Client: My target is the BEN domain of human BEN domain-containing protein 3: VPSPYLLSDKEVREIVQQSLSVGNFAARLLVRLFPELFTAENLRLQYNHSGACNKKQLDPTRLRLIRHYVEAVYPVEKMEEVWHYECIPSIDERCRRPNRKK

The starting binder is a nanobody: QVQLVESGGGLVQPGGSLRLSCAASGFTFSLYAIIWVRQAPGKGPEWIAYITAFGGINRDDSTKGRFTISRDNAKNTLYLQMTSLKPEDTALYYCARTKGDDPSNLYRGPGTQVTVSS

Modelled complex:
Amino acid sequence: VPSPYLLSDKEVREIVQQSLSVGNFAARLLVRLFPELFTAENLRLQYNHSGACNKKQLDPTRLRLIRHYVEAVYPVEKMEEVWHYECIPSIDERCRRPNRKK
Amino acid sequence: QVQLVESGGGLVQPGGSLRLSCAASGFTFSLYAIIWVRQAPGKGPEWIAYITAFGGINRDDSTKGRFTISRDNAKNTLYLQMTSLKPEDTALYYCARTKGDDPSNLYRGPGTQVTVSS
């Protein structure tokens, strides 16, 4: 795994502690691992996981890394269902949601 | 259909204890943080505590450690153990989870009334 995308155990635990669901954990990792998409330019609005609906595909290498972290913190036999029905929808929803002023 | 049903409320004297339960159905309970919220008459809702899908506990310190949240994933049940109850704890207590990735959208139960009075 390339060094710029490695998260420390402490950083992973902090994200886990803030997460409101397994899907929300994946969405928080999206923000952390795709920083270029979450600037004031809102490039995230042009993307989704698959590239469907006239959008660009999120970098599949970084998506696989998100899945890796989900599997590490939530190791279950039905991970394909968790990924497909919980994580992916949360990721695509997070791309659609505009940034809020603090 | 997402369903959350609370129980265990009632009338209790100051200093007493209650254990609230939240029975969940219609979703994969183990994938979600579940939140205890209370609402007193004339006040807005107050998030008391939540327990993450990963077992982490987040607690608003307004209860001064008198309330303990826990979950039993095998029974799809969330608990709130309340001790040293005070009249200001009187409220409708309900459990909730998020509807999506937005914390402003919640599925909630109808709640269970807790009344602390002499």

How does it sit?

Consultant: All structures and binding effects here are computed predictions, not laboratory measurements. Numbering is sequential along each chain, with no antibody scheme.

In CDR1, binder Leu31 and Ala33 form backbone-to-backbone hydrogen bonds with target Val22 and Leu20, respectively. CDR2 lies against target Gln17, Leu20 and a hydrophobic patch. In CDR3, binder Asp101 and Asp102 form salt bridges with target Arg97 and Arg100.

Client: What does F54D do?

Consultant: Binder Phe54, in CDR2, covers that patch: target Val16, Val22, Phe25, Val73 and Tyr74. The mutant outperforms the start in silico and becomes the running best. Asp54 keeps only the Val16 contact, while binder Trp47, Thr52 and Ala53 gain contacts with target Leu20, Gln17 and Tyr74, respectively. The binder may settle differently, but the contacts do not clearly explain the gain.

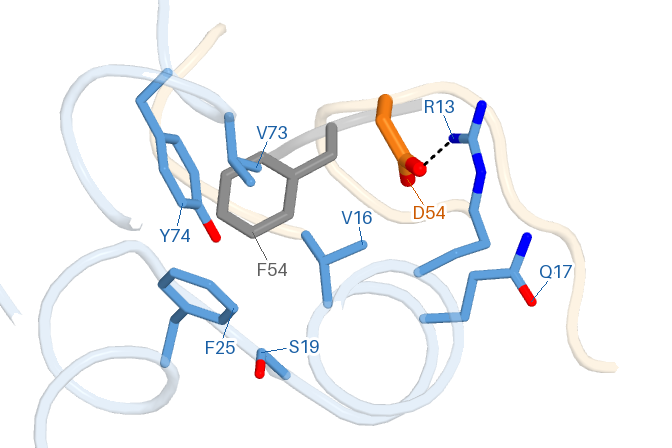
F54D beside target Val16, Phe25 and Tyr74, with the old side chain gray, the new one orange and target residues blue. Throughout, dashed lines are the polar contacts of just the one model drawn; a bond that most other predictions lack is treated as absent in the text.

Client: What about Y32H, G56N and D102H together?

Consultant: Binder Tyr32 rests on target Ser21 and hydrogen-bonds to Glu86. Binder Gly56 grazes target Gln17, and binder Asp102 now has no steady partner. This mutant is predicted to bind far worse and is dropped. It has no reliable placement on the target, and no single change can be blamed.

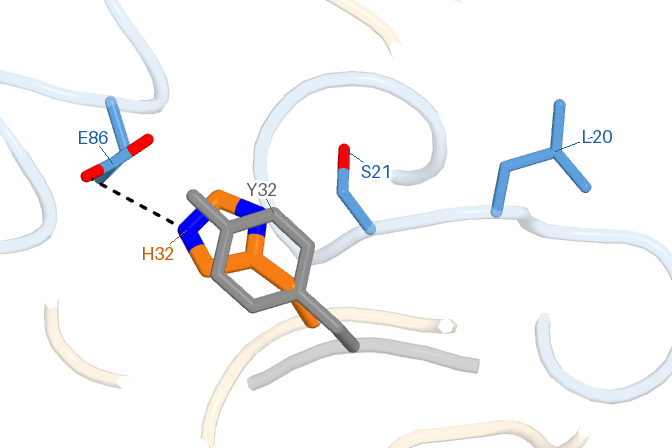
Y32H near target Leu20, Ser21 and Glu86.

Client: And G56S alone?

Consultant: Gly56, in the binder's CDR2, only brushes target Gln17. Serine slightly outperforms it in silico and is carried forward. Ser56 rests against Gln17, so a small side chain probably adds contact that glycine cannot.

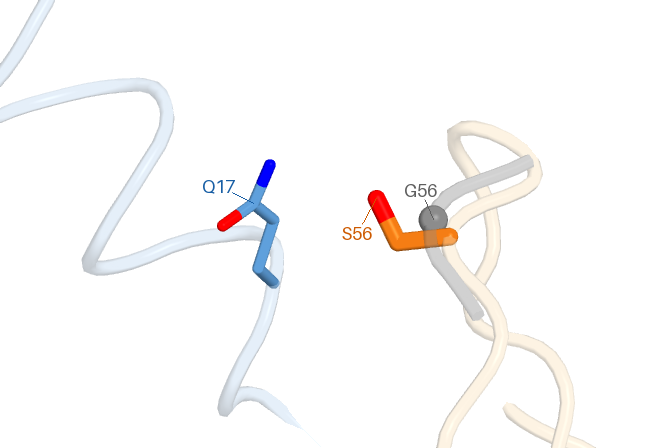
G56S beside target Gln17.

Client: How do T52N, D54F and T98V fare together?

Consultant: Binder Thr52, Asp54 and Thr98 touch target Gln17, Val16 and Leu20, respectively. The combination is predicted to bind better and becomes the running best. Asn52 hydrogen-bonds to the backbone of target Val16, Gln17 and Ser19, Phe54 covers the patch again, and Val98 keeps CDR3 against Leu20. Both hydrogen bonding and hydrophobic burial could help, but this mutant cannot separate them.

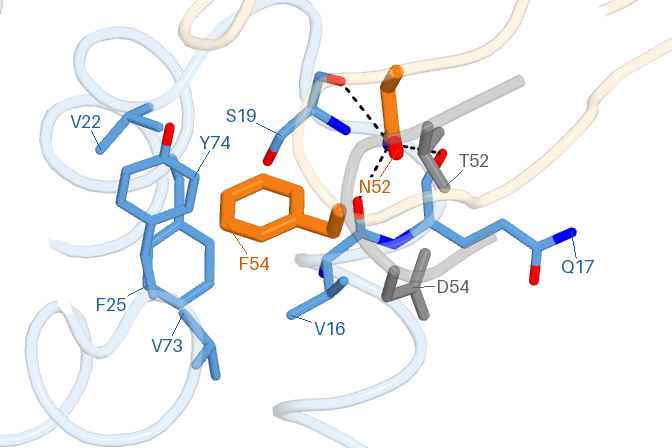
D54F and T52N with target Val16, Gln17, Ser19, Phe25 and Tyr74.

Client: What happens with S30R?

Consultant: Binder Ser30, in CDR1, hydrogen-bonds to target Tyr74 through both backbone and side chain. Predicted binding is about the same, so serine stays. Arg30 hardly reaches Tyr74, which suggests those bonds contribute little.

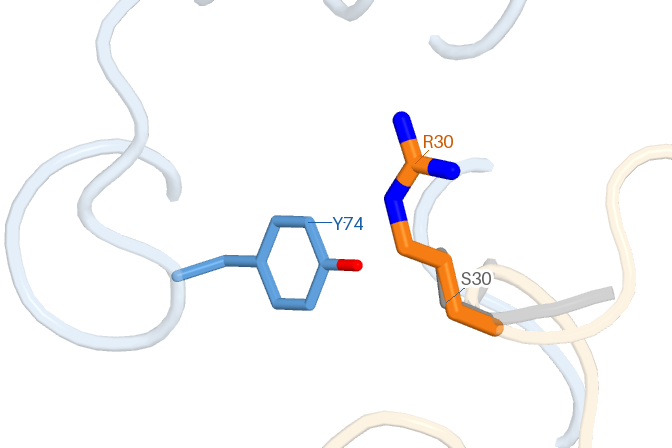
S30R beside target Tyr74.

Client: And N52T?

Consultant: Binder Asn52 bonds to the target backbone at Val16, Gln17 and Ser19. Restoring threonine underperforms the running best by a wide margin in silico, so Asn52 remains. Thr52 only skims those residues. Asparagine's amide can both donate and accept hydrogen bonds, and it probably spans a gap that the shorter threonine cannot.

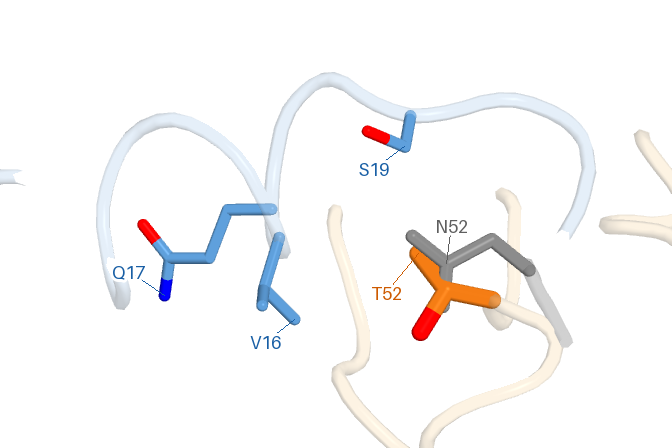
N52T with target Val16, Gln17 and Ser19.

Client: What does F54V do?

Consultant: Binder Phe54 spans the target patch, including Val16, Phe25 and Tyr74. With valine, the design is predicted to bind far worse, and the change is discarded. Val54 reaches only Val16, and binder Ser30 and Leu31 lose target Tyr74. In this background, the ring's reach seems important. Aspartate's earlier gain comes with different neighbours, including binder Thr52, so the preference may depend on context.

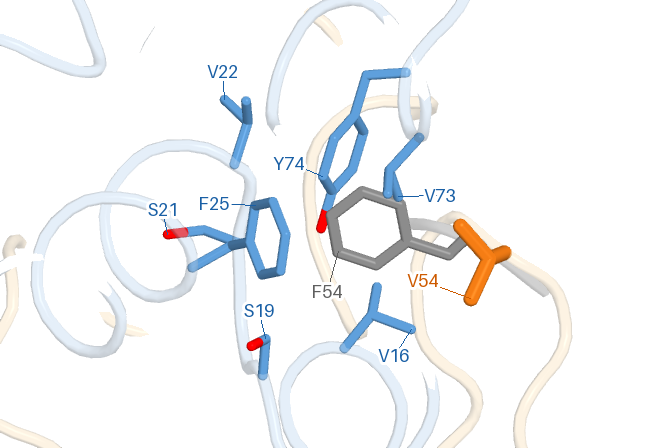
F54V among target Val16, Val22, Phe25, Val73 and Tyr74.

Client: What about S30Y, Y32T and A33V, all in CDR1?

Consultant: Binder Ser30 bonds to target Tyr74, binder Tyr32 meets target Ser21 and Glu86, and binder Ala33 holds target Leu20. In silico, the mutant underperforms heavily and is set aside. No dependable bound arrangement emerges. The changes may disturb CDR1's backbone pairing with the target, but their separate effects are unknown.

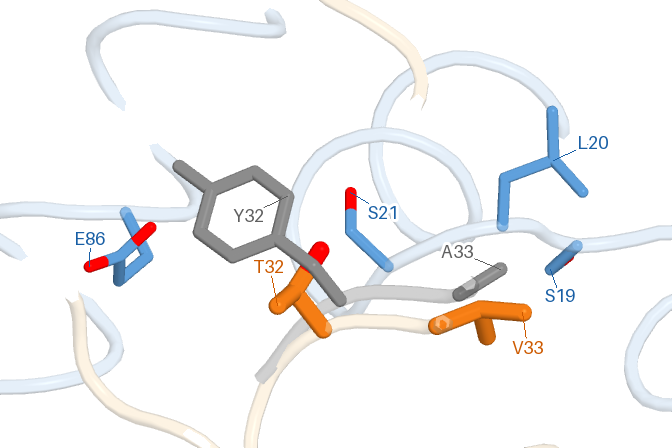
A33V and Y32T near target Ser19, Leu20, Ser21 and Glu86.

Client: How does Y50L fare?

Consultant: Binder Tyr50, in CDR2, lies against Leu20 on a target loop. The mutant is predicted to bind worse, so tyrosine is kept. Leu50 scarcely meets Leu20, and binder Asp101 loses hydrogen bonds to target Asn24 and Glu93. The broad aromatic ring likely covers Leu20 in a way that leucine cannot.

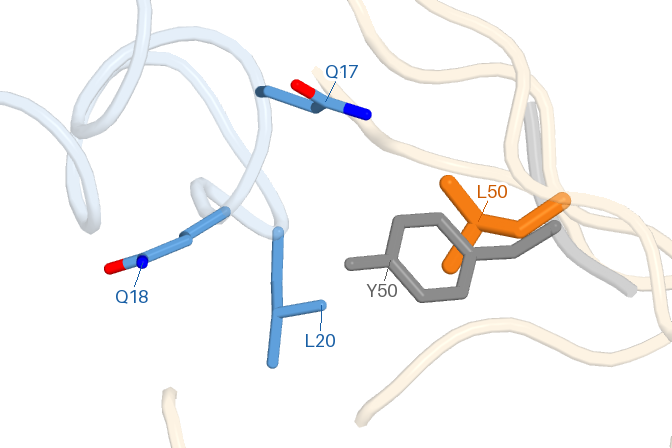
Y50L with target Gln17, Gln18 and Leu20.

Client: And S56Y?

Consultant: Binder Ser56 sits against target Gln17. The mutant roughly ties the running best in silico and is not adopted. Tyr56 also contacts Gln17, while binder Asn52 and Asn58 lose their bonds to its backbone. There appears to be room for a ring here, but no net benefit.

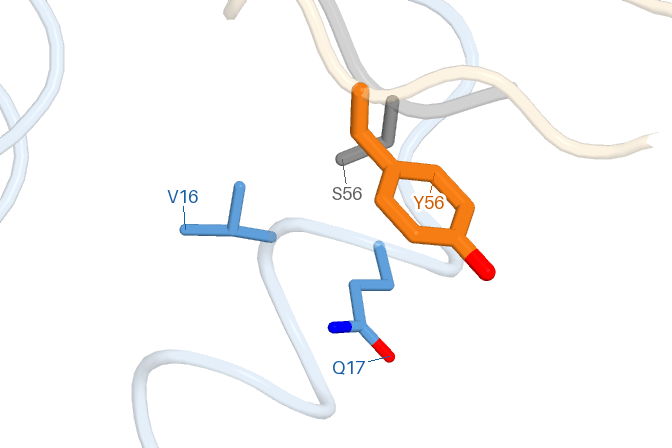
S56Y beside target Val16 and Gln17.

Client: What happens with A53L?

Consultant: Binder Ala53, in CDR2, lightly touches target Val22 and Tyr74. Predicted binding is far worse with leucine, so alanine stays. Leu53 gains contact with target Ser19, Ser21 and Val22, but binder Phe54 loses target Val22 and Phe25. The larger side chain probably crowds its neighbour partly off the patch, so new contacts can come at the cost of more useful ones.

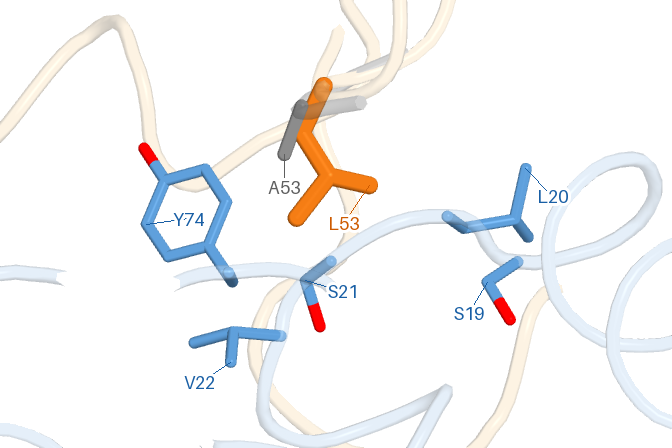
A53L among target Ser19, Ser21, Val22 and Tyr74.

Client: What about N52G?

Consultant: Binder Asn52 ties CDR2 to the backbone of target Val16, Gln17 and Ser19. Glycine greatly underperforms in silico, leaving the running best unchanged. Gly52 makes no stable contact, and binder Ser30 and Leu31 let go of target Tyr74. As with threonine, the missing amide is the likely cause, perhaps compounded by a more flexible loop.

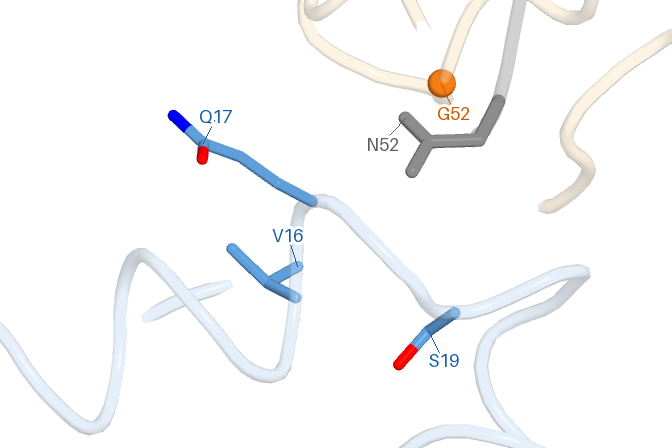
N52G with target Val16, Gln17 and Ser19.

Client: And N58Y?

Consultant: Binder Asn58, in CDR2, hydrogen-bonds to the backbone of target Gln17. The mutant is predicted to bind slightly better and becomes the running best. Tyr58 has no consistent target partner, and binder Asn52 also loses its bond to Gln17, so the contacts do not explain this small gain.

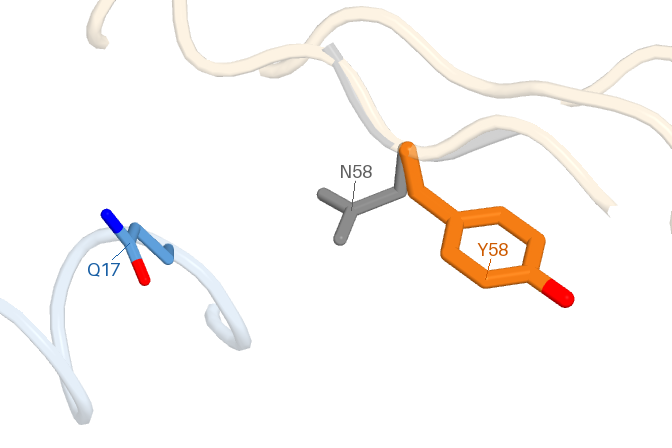
N58Y near target Gln17.

Client: How does F54L fare?

Consultant: Binder Phe54 still covers target Val16, Val22, Phe25, Val73 and Tyr74. Leucine underperforms it by far in silico and is not kept. Leu54 touches only Val16. Binder Tyr58 gains bonds to target Gln17, but binder Leu31 loses target Tyr74, Val82 and Glu86. Together with valine, this suggests that hydrophobicity alone cannot replace the ring in designs carrying Asn52.

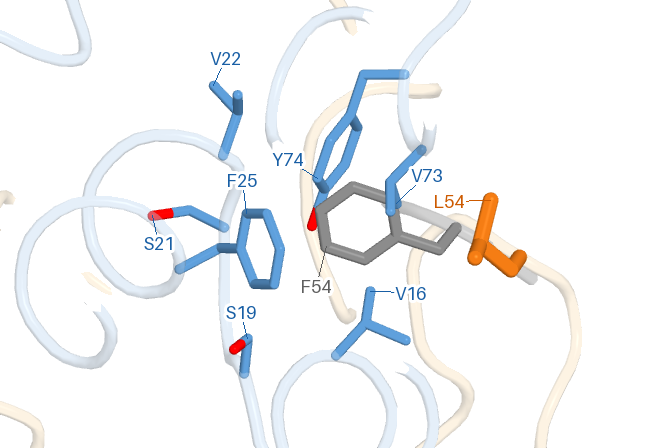
F54L among target Val16, Val22, Phe25, Val73 and Tyr74.

Client: What does A33L do?

Consultant: Binder Ala33 nestles against target Leu20 and pairs with its backbone. The mutant is predicted to bind worse, so alanine is retained. Leu33 keeps both interactions, but binder Trp47 and Tyr50 lose Leu20. The extra bulk probably displaces the aromatic residues that surround it.

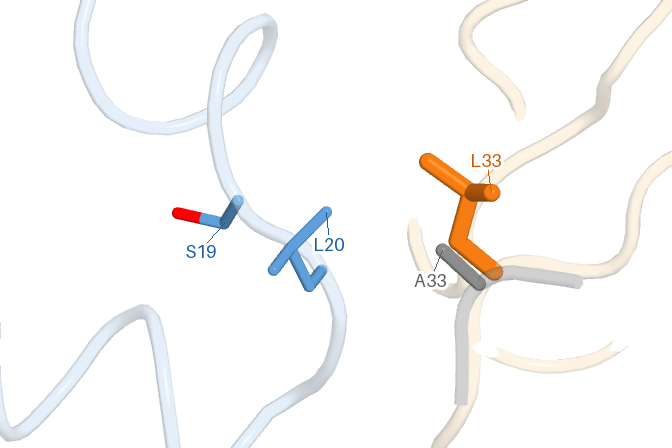
A33L beside target Ser19 and Leu20.

Client: Which design is best overall?

Consultant: The one carrying T52N, G56S, N58Y and T98V, with binder Phe54 restored. It is predicted to bind far better than the start, with a confidently modelled interface. Its sequence is: QVQLVESGGGLVQPGGSLRLSCAASGFTFSLYAIIWVRQAPGKGPEWIAYINAFGSIYRDDSTKGRFTISRDNAKNTLYLQMTSLKPEDTALYYCARVKGDDPSNLYRGPGTQVTVSS

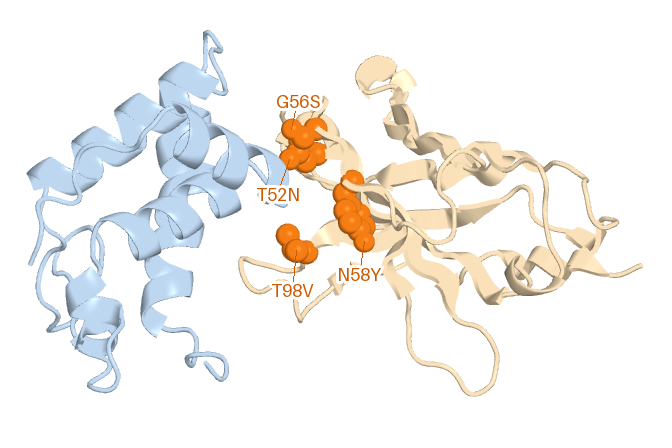
The whole final complex, with the target pale blue, the binder pale orange and side chains that differ from the start as orange spheres.

Client: What does this target want from a binder?

Consultant: The predictions favor an amide at binder position 52, reaching the backbone of target Val16 and Ser19, alongside Phe54 on the hydrophobic patch. Threonine or glycine at 52 is costly there, as is valine or leucine at 54, although aspartate beats phenylalanine in the starting background.

They also favor surrounding target Leu20 with binder Ala33, Tyr50, Val98 and framework Trp47, though the last two are never tested alone. Binder positions 33 and 53 do best kept small, since leucine at either seems to displace aromatic neighbours, and position 50 prefers tyrosine to leucine.

The best design retains binder Leu31 on target Val22, binder Tyr32 on target Glu86, and a salt bridge from binder Asp101 to target Arg97, though no mutant isolates their value. Both combinations that replace Tyr32 are predicted to bind far worse, so it deserves caution. Binder positions 30, 56 and 58 tolerate the single changes tried, with at most slight predicted gains.